User: What surface of the target does this binder cover? The target is a serine hydrolase-like protein from Thoracicalcarea, possibly a single domain of it, and the binder is a 92-residue minibinder.

Target: MHYLFNGFYRLAPVRTLQIKTYIRRMSTIREIEIPVPWGHIAGRESGPADGRPLLMLHGWLDNCGTYEAIQTHLPPTYRCVNIDLPGHGRSSHLPPGPMIGSAIALGTYVVRMVRDHYGWSRFSIMGHSMGSGVGVLYAACFPEDVASLTILDLVKFITRPVEQHPANAREAVLSYLEVQRKMTTNERPQYTYEALQQRLISVLGGDMDATAADALLARGARRNPDTGLYESTYDLRLRTRTFQSMDFVGWREFASRLRCRLLLVLAEQGGTWISAEEEEAEAIQTYRQAVPELRLERLPGGHHVHLTHPERVLPIINEFLTAEPDTAAVTAAAATGRSGL

Starting binder: GFEEIFNFLKKMFEDDDDFVPPMYSPDGYWDLKNLMKKIGDDKEKFAKMVDEIEKNADKDKEEIVKKLRKKFGLSYGEARQLLNFVKAYRKQ

Predicted starting complex, target first:
Amino acid sequence: MHYLFNGFYRLAPVRTLQIKTYIRRMSTIREIEIPVPWGHIAGRESGPADGRPLLMLHGWLDNCGTYEAIQTHLPPTYRCVNIDLPGHGRSSHLPPGPMIGSAIALGTYVVRMVRDHYGWSRFSIMGHSMGSGVGVLYAACFPEDVASLTILDLVKFITRPVEQHPANAREAVLSYLEVQRKMTTNERPQYTYEALQQRLISVLGGDMDATAADALLARGARRNPDTGLYESTYDLRLRTRTFQSMDFVGWREFASRLRCRLLLVLAEQGGTWISAEEEEAEAIQTYRQAVPELRLERLPGGHHVHLTHPERVLPIINEFLTAEPDTAAVTAAAATGRSGL
Amino acid sequence: GFEEIFNFLKKMFEDDDDFVPPMYSPDGYWDLKNLMKKIGDDKEKFAKMVDEIEKNADKDKEEIVKKLRKKFGLSYGEARQLLNFVKAYRKQ
């Protein structure tokens, strides 16, 4: 209501109609739970129920709070479904026992489950960091489903030369066993809330502040009733090394299959310490050759620039999303009242 | 300086806790963790690694990675992450 105050003052004579129209553009957040075989996928939804679907995917060990600064400011024609990926935030952990293997692969399966739950024939994806890796894999596997992909600050996920895959697999086994031992003790490190804030704020190369830290901690930490201190909420198996590595050629094959419009937003002080510069340039060229439209934006800020400086990102995202063409398939399906799948 | 980078990395892995700094993969986390195990408390060894990166800053990154692996016995992942981390730190 509050930032609308000036606009509504100027339009007071037509208050009722303009308020309803404006409220629809300033949609509220709704908590959601989507059933999956092992429990549920939690999240935050905004926008009209009949809006254009946008699935929002956070990064490794984050949660849907990463989008707190932008979700309600995305174009009012979009239905924004902002989820906690499996094992993150308020989403169910996997059943005890098995290795996760690959958080990105698991996230990709969950995108399909979410798409099926809502019956979407075509939707857009926004991914931050690891969540963009999920988006790329899904859009490569199901290019017919994805209208557009927005990548926030990760050109591509880590790849390894093939000769290193056996050593990486060895380390994945060992890291799982280390994490499994911690899980069997049922003890998680305990922190004061202020200590958690400082851990997030103090990250080298980040520009996190207390407000941004609080957005992540709202679903990333819980109070332990026995100690009165706080502990993490994520499934500890998410910390295990990826067993089945991908090399750059393998990644390039997936990326070459994209057919959506693509927005790539890179933070100048962001995640460059994960990828080599030459792989980054070749990855961008792969995207450019594959997609009908690539928009590349570089801007000042850290890895969470969309959370800490939404004003730098929102104009770019909103122009890209608003430019998405309407499709006759969506209109035809709504008009007939039948699934055209 | 180099001592600040070393102290930052040591502190990042000092406690074996479940609240790690924002990173975008478990593989990157494990590469840095394994690197710090190999260095231990040897600040001089770390300084030499950073010096090798700095004096070869204009060379191809795969060449630098090969030199780091040969000279310091690093895995590919460890050498690549160290290189990327030092370059990101210098951009700060």

Model: It covers a patchwork of loops and helices. Hydrophobic side chains such as W60, L196, L204 and W273 lie among the basic R160, R199, R239 and R241, with the acidic E277 and E278 near the binder's fourth helix. All structures and outcomes here are computed, and none is an experimental measurement. Labels like W60 refer to the target, while numbered positions refer to the binder.

User: What happens with L to K at position 32 and Q to E at position 81?

Model: The leucine, in helix 2, has no stable contact, and the glutamine, in helix 5, grazes I158, W273 and I274. Predicted binding is weaker. Neither new residue holds on to the target. Charges may be unwelcome near this hydrophobic patch, though the swaps cannot be judged separately.

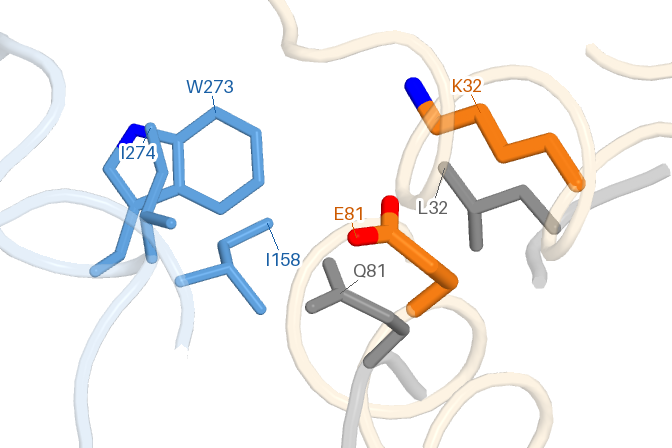
Positions 32 and 81 go from L to K and Q to E near I158, W273 and I274, with old side chains gray, new ones orange and target residues blue. The close-ups each come from a single predicted structure, whose polar contacts are dashed; the text counts only contacts that most of the models share.

User: And F to H at position 19?

Model: This loop phenylalanine nestles against Y191, L196, L217 and S232. Computed binding is essentially unchanged. Histidine keeps L196 and hydrogen-bonds to S232, perhaps offsetting the lost packing. The starting binder remains the best design so far.

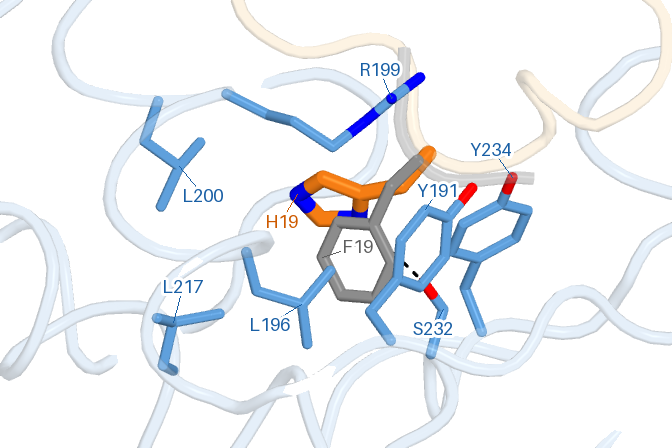
F to H at position 19, among Y191, L196, L217 and S232.

User: What about E to R at position 62?

Model: The glutamate in helix 4 sits near the like charge of E278. The calculation shows no clear preference. Arginine rests against E277 without a salt bridge, suggesting that charge here matters little, and the swap is not kept.

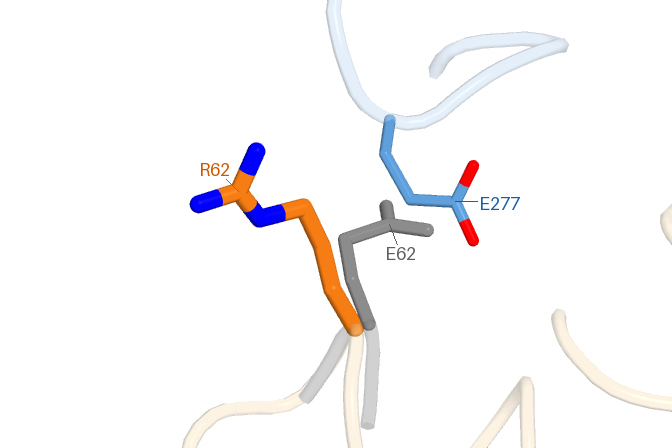
E to R at position 62 beside E277, with the old binder overlaid on the new pose.

User: How about F to S at position 19, Y to W at position 24 and D to H at position 27?

Model: The phenylalanine fills the site just described, and the loop tyrosine touches G271, I274 and H303. The aspartate in helix 2 forms a salt bridge with R241 and hydrogen bonds with T242. This variant is disfavored by the calculation. The binder shifts: serine only brushes R199, tryptophan lies on V203, L204 and G205, and histidine meets I158 and R160. Giving up several anchors at once probably explains it.

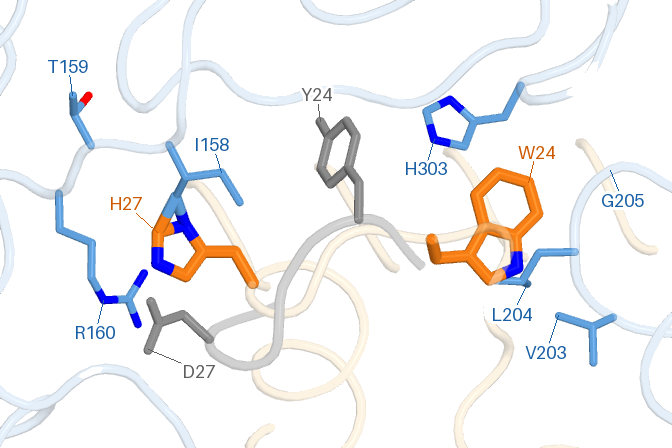
Y to W at position 24 and D to H at position 27, with I158, R160, V203 and L204.

User: What do P to G at position 26 and N to M at position 84 do?

Model: The proline in helix 2 leans on W60. The asparagine in helix 5 touches W273 and hydrogen-bonds to its backbone. Predicted binding stays about level, and neither swap carries forward. Glycine skims W60 and L238 through R241, while methionine still lies against W273, so that hydrogen bond seems dispensable.

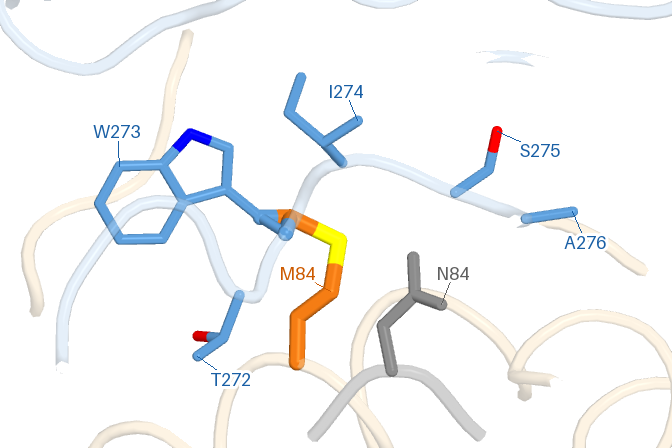
N to M at position 84, beside the stretch from T272 to A276.

User: And D to R at position 27 with D to S at position 31?

Model: The first aspartate engages R241 and T242, and the second, a helical turn later, pairs with R160 and R241. Computed binding goes down sharply. No reliable bound arrangement emerges, so there are no new contacts to describe. Removing both acids and facing the target's arginines with another arginine plausibly turns attraction into repulsion.

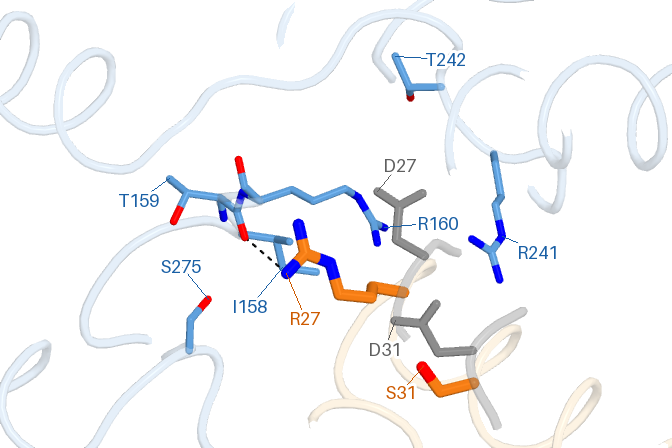
D to R at position 27 and D to S at position 31, near R160, R241 and T242.

User: What about D to S at position 18, F to H at position 19 and E to A at position 62?

Model: The loop aspartate touches P189 and L236, and its backbone bonds to Y234. The phenylalanine sits by Y191 and L196, and the glutamate near E278. Predicted binding hardly moves. Serine bonds to R199 and R239, histidine engages S232 and Y234, and alanine has no lasting partner. The loop appears to trade one set of contacts for another, and the starting binder stays.

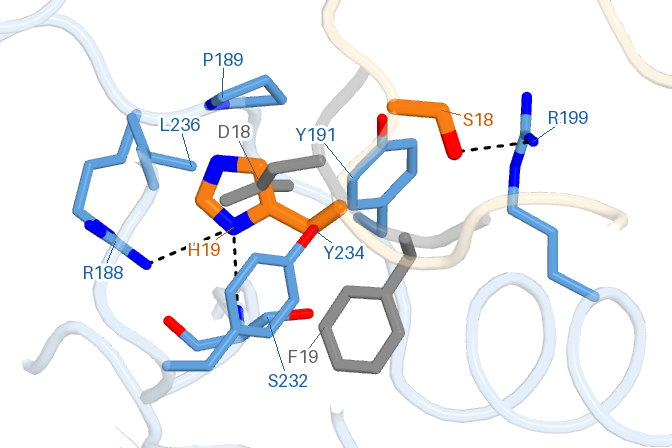
D to S at position 18 and F to H at position 19, with P189, R199, S232 and Y234.

User: What does Y to G at position 24 do?

Model: The tyrosine ring lies against G271, I274 and H303. The variant is favored by the calculation and becomes the best design so far. Glycine makes only glancing contact with W60, S129, M130 and I274, while elsewhere position 87 gains a salt bridge with E277. The ring may have crowded this spot, or glycine's flexibility may let the loop settle.

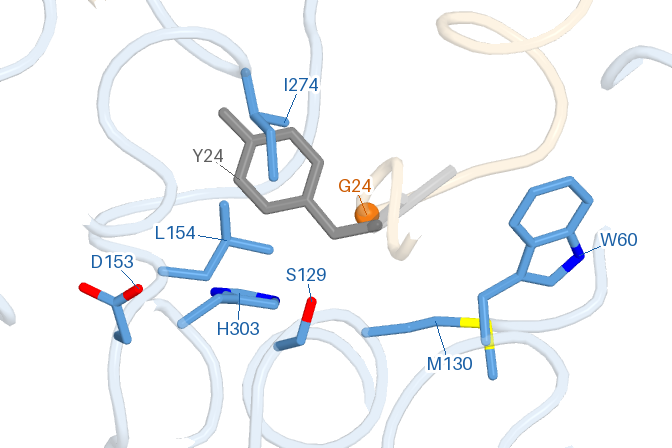
Y to G at position 24, with W60, S129, M130, I274 and H303.

User: From there, how about K to T at position 61, R to Y at position 80 and Y to W at position 89?

Model: In this design the lysine grazes E278, the arginine has no stable partner, and the tyrosine touches L204. Computed binding goes up, and all three swaps join the best design so far. Threonine contacts A276 and hydrogen-bonds to E278. The new tyrosine lies on S275 and A276, bonding to the A276 backbone and E279, while tryptophan keeps L204. Closer engagement of this acidic edge is a likely reason, though no swap is isolated.

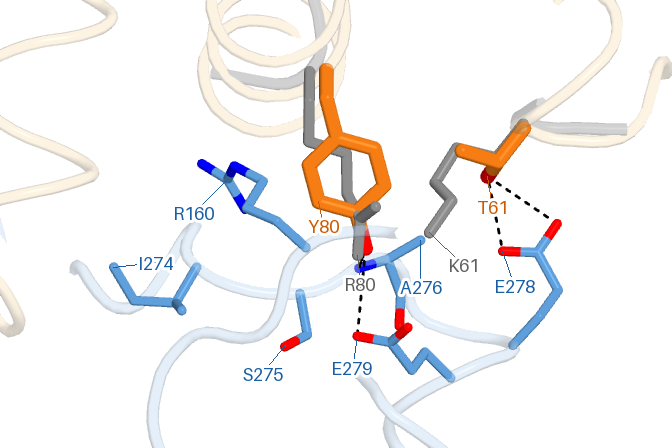
K to T at position 61 and R to Y at position 80, with S275, A276, E278 and E279.

User: And D to A at position 16, Y to L at position 29 and L to F at position 32?

Model: The aspartate pairs with K182 but sits near E178. The tyrosine touches W60 and bonds to R239, and the leucine has no regular contact. The calculation rates this about the same, so it is set aside. Alanine's backbone bonds to R239, leucine keeps W60 and phenylalanine reaches W273. Gains and losses may cancel.

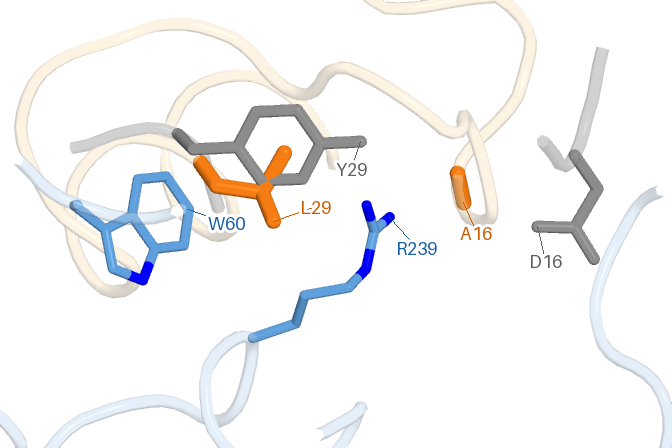
D to A at position 16 and Y to L at position 29, by W60 and R239, with the old binder overlaid on the new pose.

User: What about P to F at position 22 with Q to R at position 81?

Model: The loop proline touches D62, L200 and H304, and the glutamine now bonds to R160 and the W273 backbone. Predicted binding is comparable, and neither is kept. Phenylalanine spreads over W60, L204, H303 and H304. Arginine touches I158 and W273 and bonds to the I274 backbone, but repulsion from R160 may offset that.

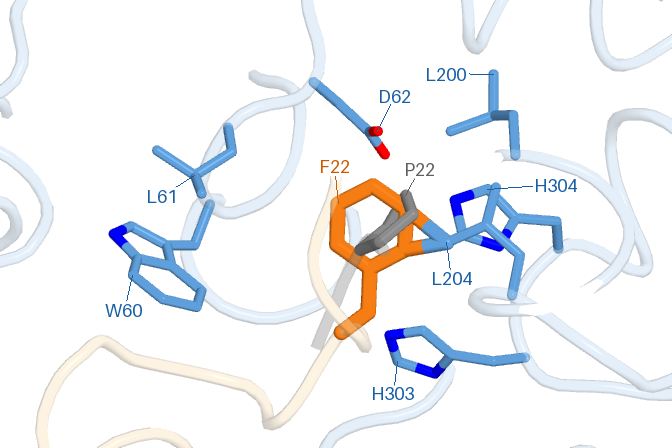
P to F at position 22, among W60, L204, H303 and H304.

User: How do M to G at position 12 and N to F at position 84 fare?

Model: The methionine in helix 1 brushes R199, and the asparagine still holds W273. Computed binding goes down. Glycine has no stable contact, while phenylalanine lies along W273 through A276. Since the earlier variant with methionine at position 84 held level without the hydrogen bond, ring bulk or a helix loosened by glycine seems the likelier cause.

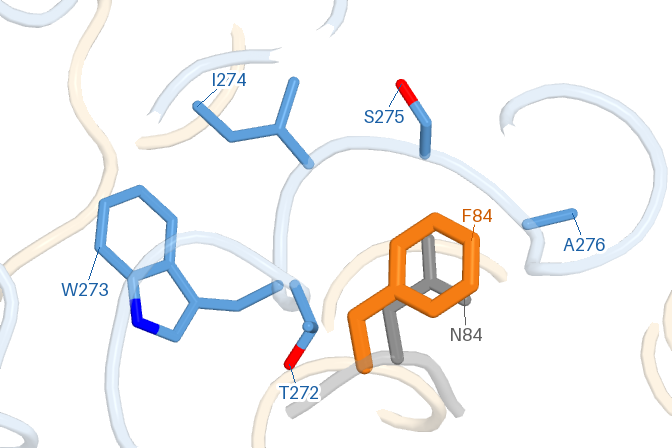
N to F at position 84, alongside W273, I274, S275 and A276.

User: And F to M at position 85?

Model: This helix 5 phenylalanine touches L204 and W273. There is no real change in predicted binding, so the swap is not adopted. Methionine keeps only W273, suggesting that a ring is unnecessary here.

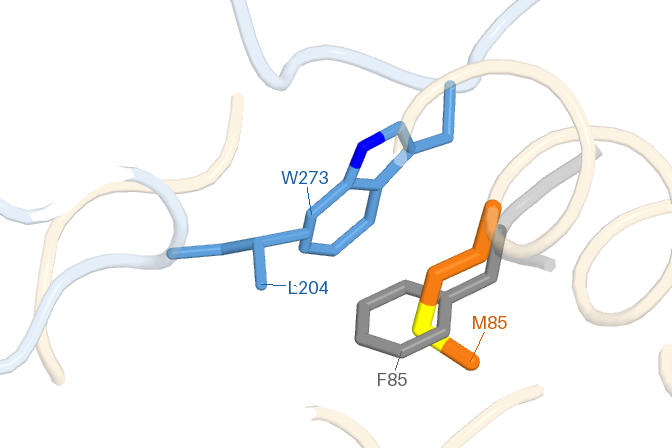
F to M at position 85, with L204 and W273.

User: What about M to A at position 12 with F to L at position 85?

Model: Again, the methionine grazes R199 and the phenylalanine spans L204 and W273. Predicted binding is stronger, making this the best design so far. Leucine keeps W273, the backbone at positions 11 and 12 bonds to R199, and position 8 moves onto W273. Smaller side chains that suit helices may let helix 1 seat better, but the credit cannot be divided.

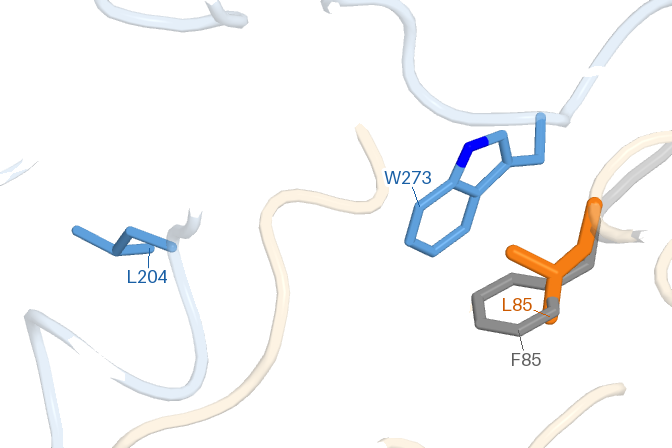
F to L at position 85, with L204 and W273.

User: What happens with P to I at position 22, G to M at position 24 and L to A at position 32?

Model: The proline now touches L204 and H303, the glycine skims W60, S129, M130 and T272, and the leucine has reached W273. The calculation disfavors this variant. Isoleucine lies on L204 and W273, methionine makes only light contacts, and alanine loses W273. Helix 1 also loses its bonds to R199. Restored bulk at position 24 would fit the earlier pattern, though the other swaps may contribute.

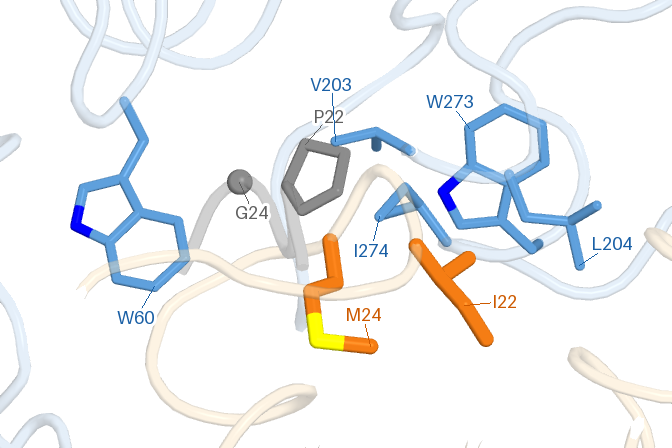
P to I at position 22 and G to M at position 24, near W60, L204 and W273, with the old binder overlaid on the new pose.

User: And D to P at position 17?

Model: This loop aspartate hydrogen-bonds to Y191 and forms a salt bridge with R199, and its backbone bonds to R239. Predicted binding is weaker. Proline keeps the R239 bond and touches P189. Position 16 takes over Y191 and R199, but positions 11 and 12 lose R199, so proline may force a less suitable loop shape.

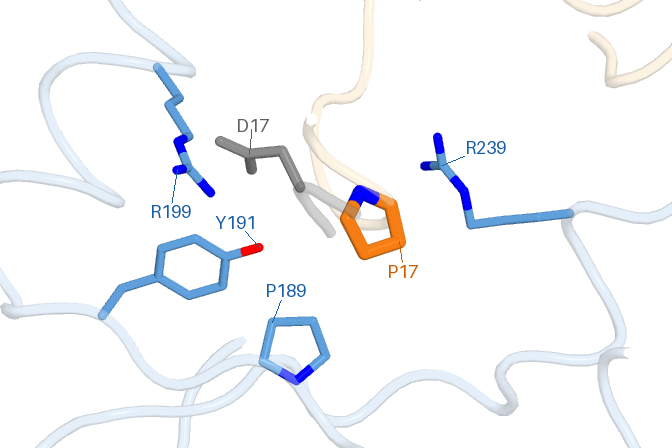
D to P at position 17, with P189, Y191, R199 and R239.

User: What about D to P at position 17 together with D to L at position 60?

Model: The first aspartate holds Y191, R199 and R239, while the second, also in a loop, has no consistent partner. Computed binding goes down here too. Proline makes the same contacts as before, and leucine merely brushes E278, apparently too little to compensate.

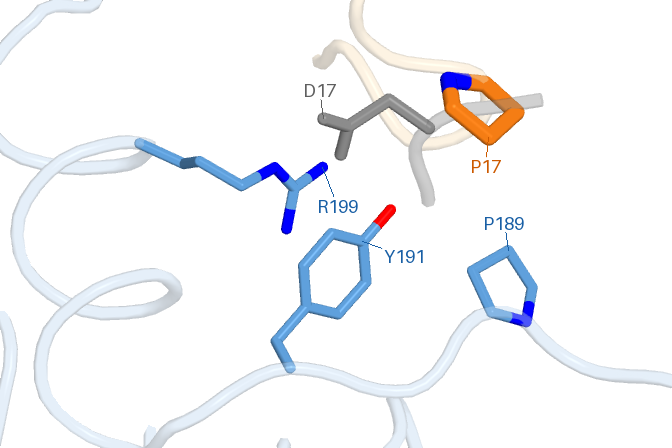
D to P at position 17, with P189, Y191 and R199.

User: Which design is best overall?

Model: It carries A at position 12, G at 24, T at 61, Y at 80, L at 85 and W at 89. Its predicted binding is far stronger than the starting binder's, and its interface is modelled with confidence.

Final binder: GFEEIFNFLKKAFEDDDDFVPPMGSPDGYWDLKNLMKKIGDDKEKFAKMVDEIEKNADKDTEEIVKKLRKKFGLSYGEAYQLLNLVKAWRKQ

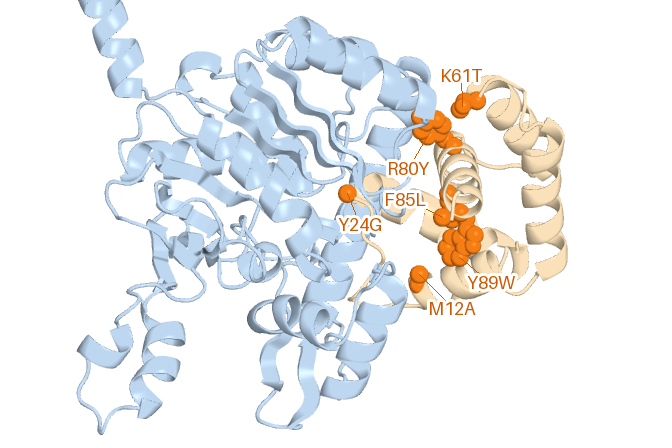
The whole final complex, with the target pale blue, the binder pale orange and side chains that differ from the start as orange spheres.

User: So what does this target want from a binder?

Model: The predictions favor acids facing its arginines: aspartates at positions 27 and 31 for R241 and R160, and at position 17 for R199. They favor glycine at position 24, and accept either phenylalanine or histidine at position 19 by L196. Hydrophobic residues at positions 8, 23, 32 and 85 surround W273 in the best design.

As groups, threonine at position 61, tyrosine at 80 and tryptophan at 89 are favored, as are alanine at 12 and leucine at 85. Position 62 seems tolerant.

The predictions argue against proline at position 17 and, most strongly, against replacing the acids at 27 and 31 with arginine and serine. More tentatively, they discourage bulk at position 24, charges at both 32 and 81, and glycine at 12 paired with phenylalanine at 84.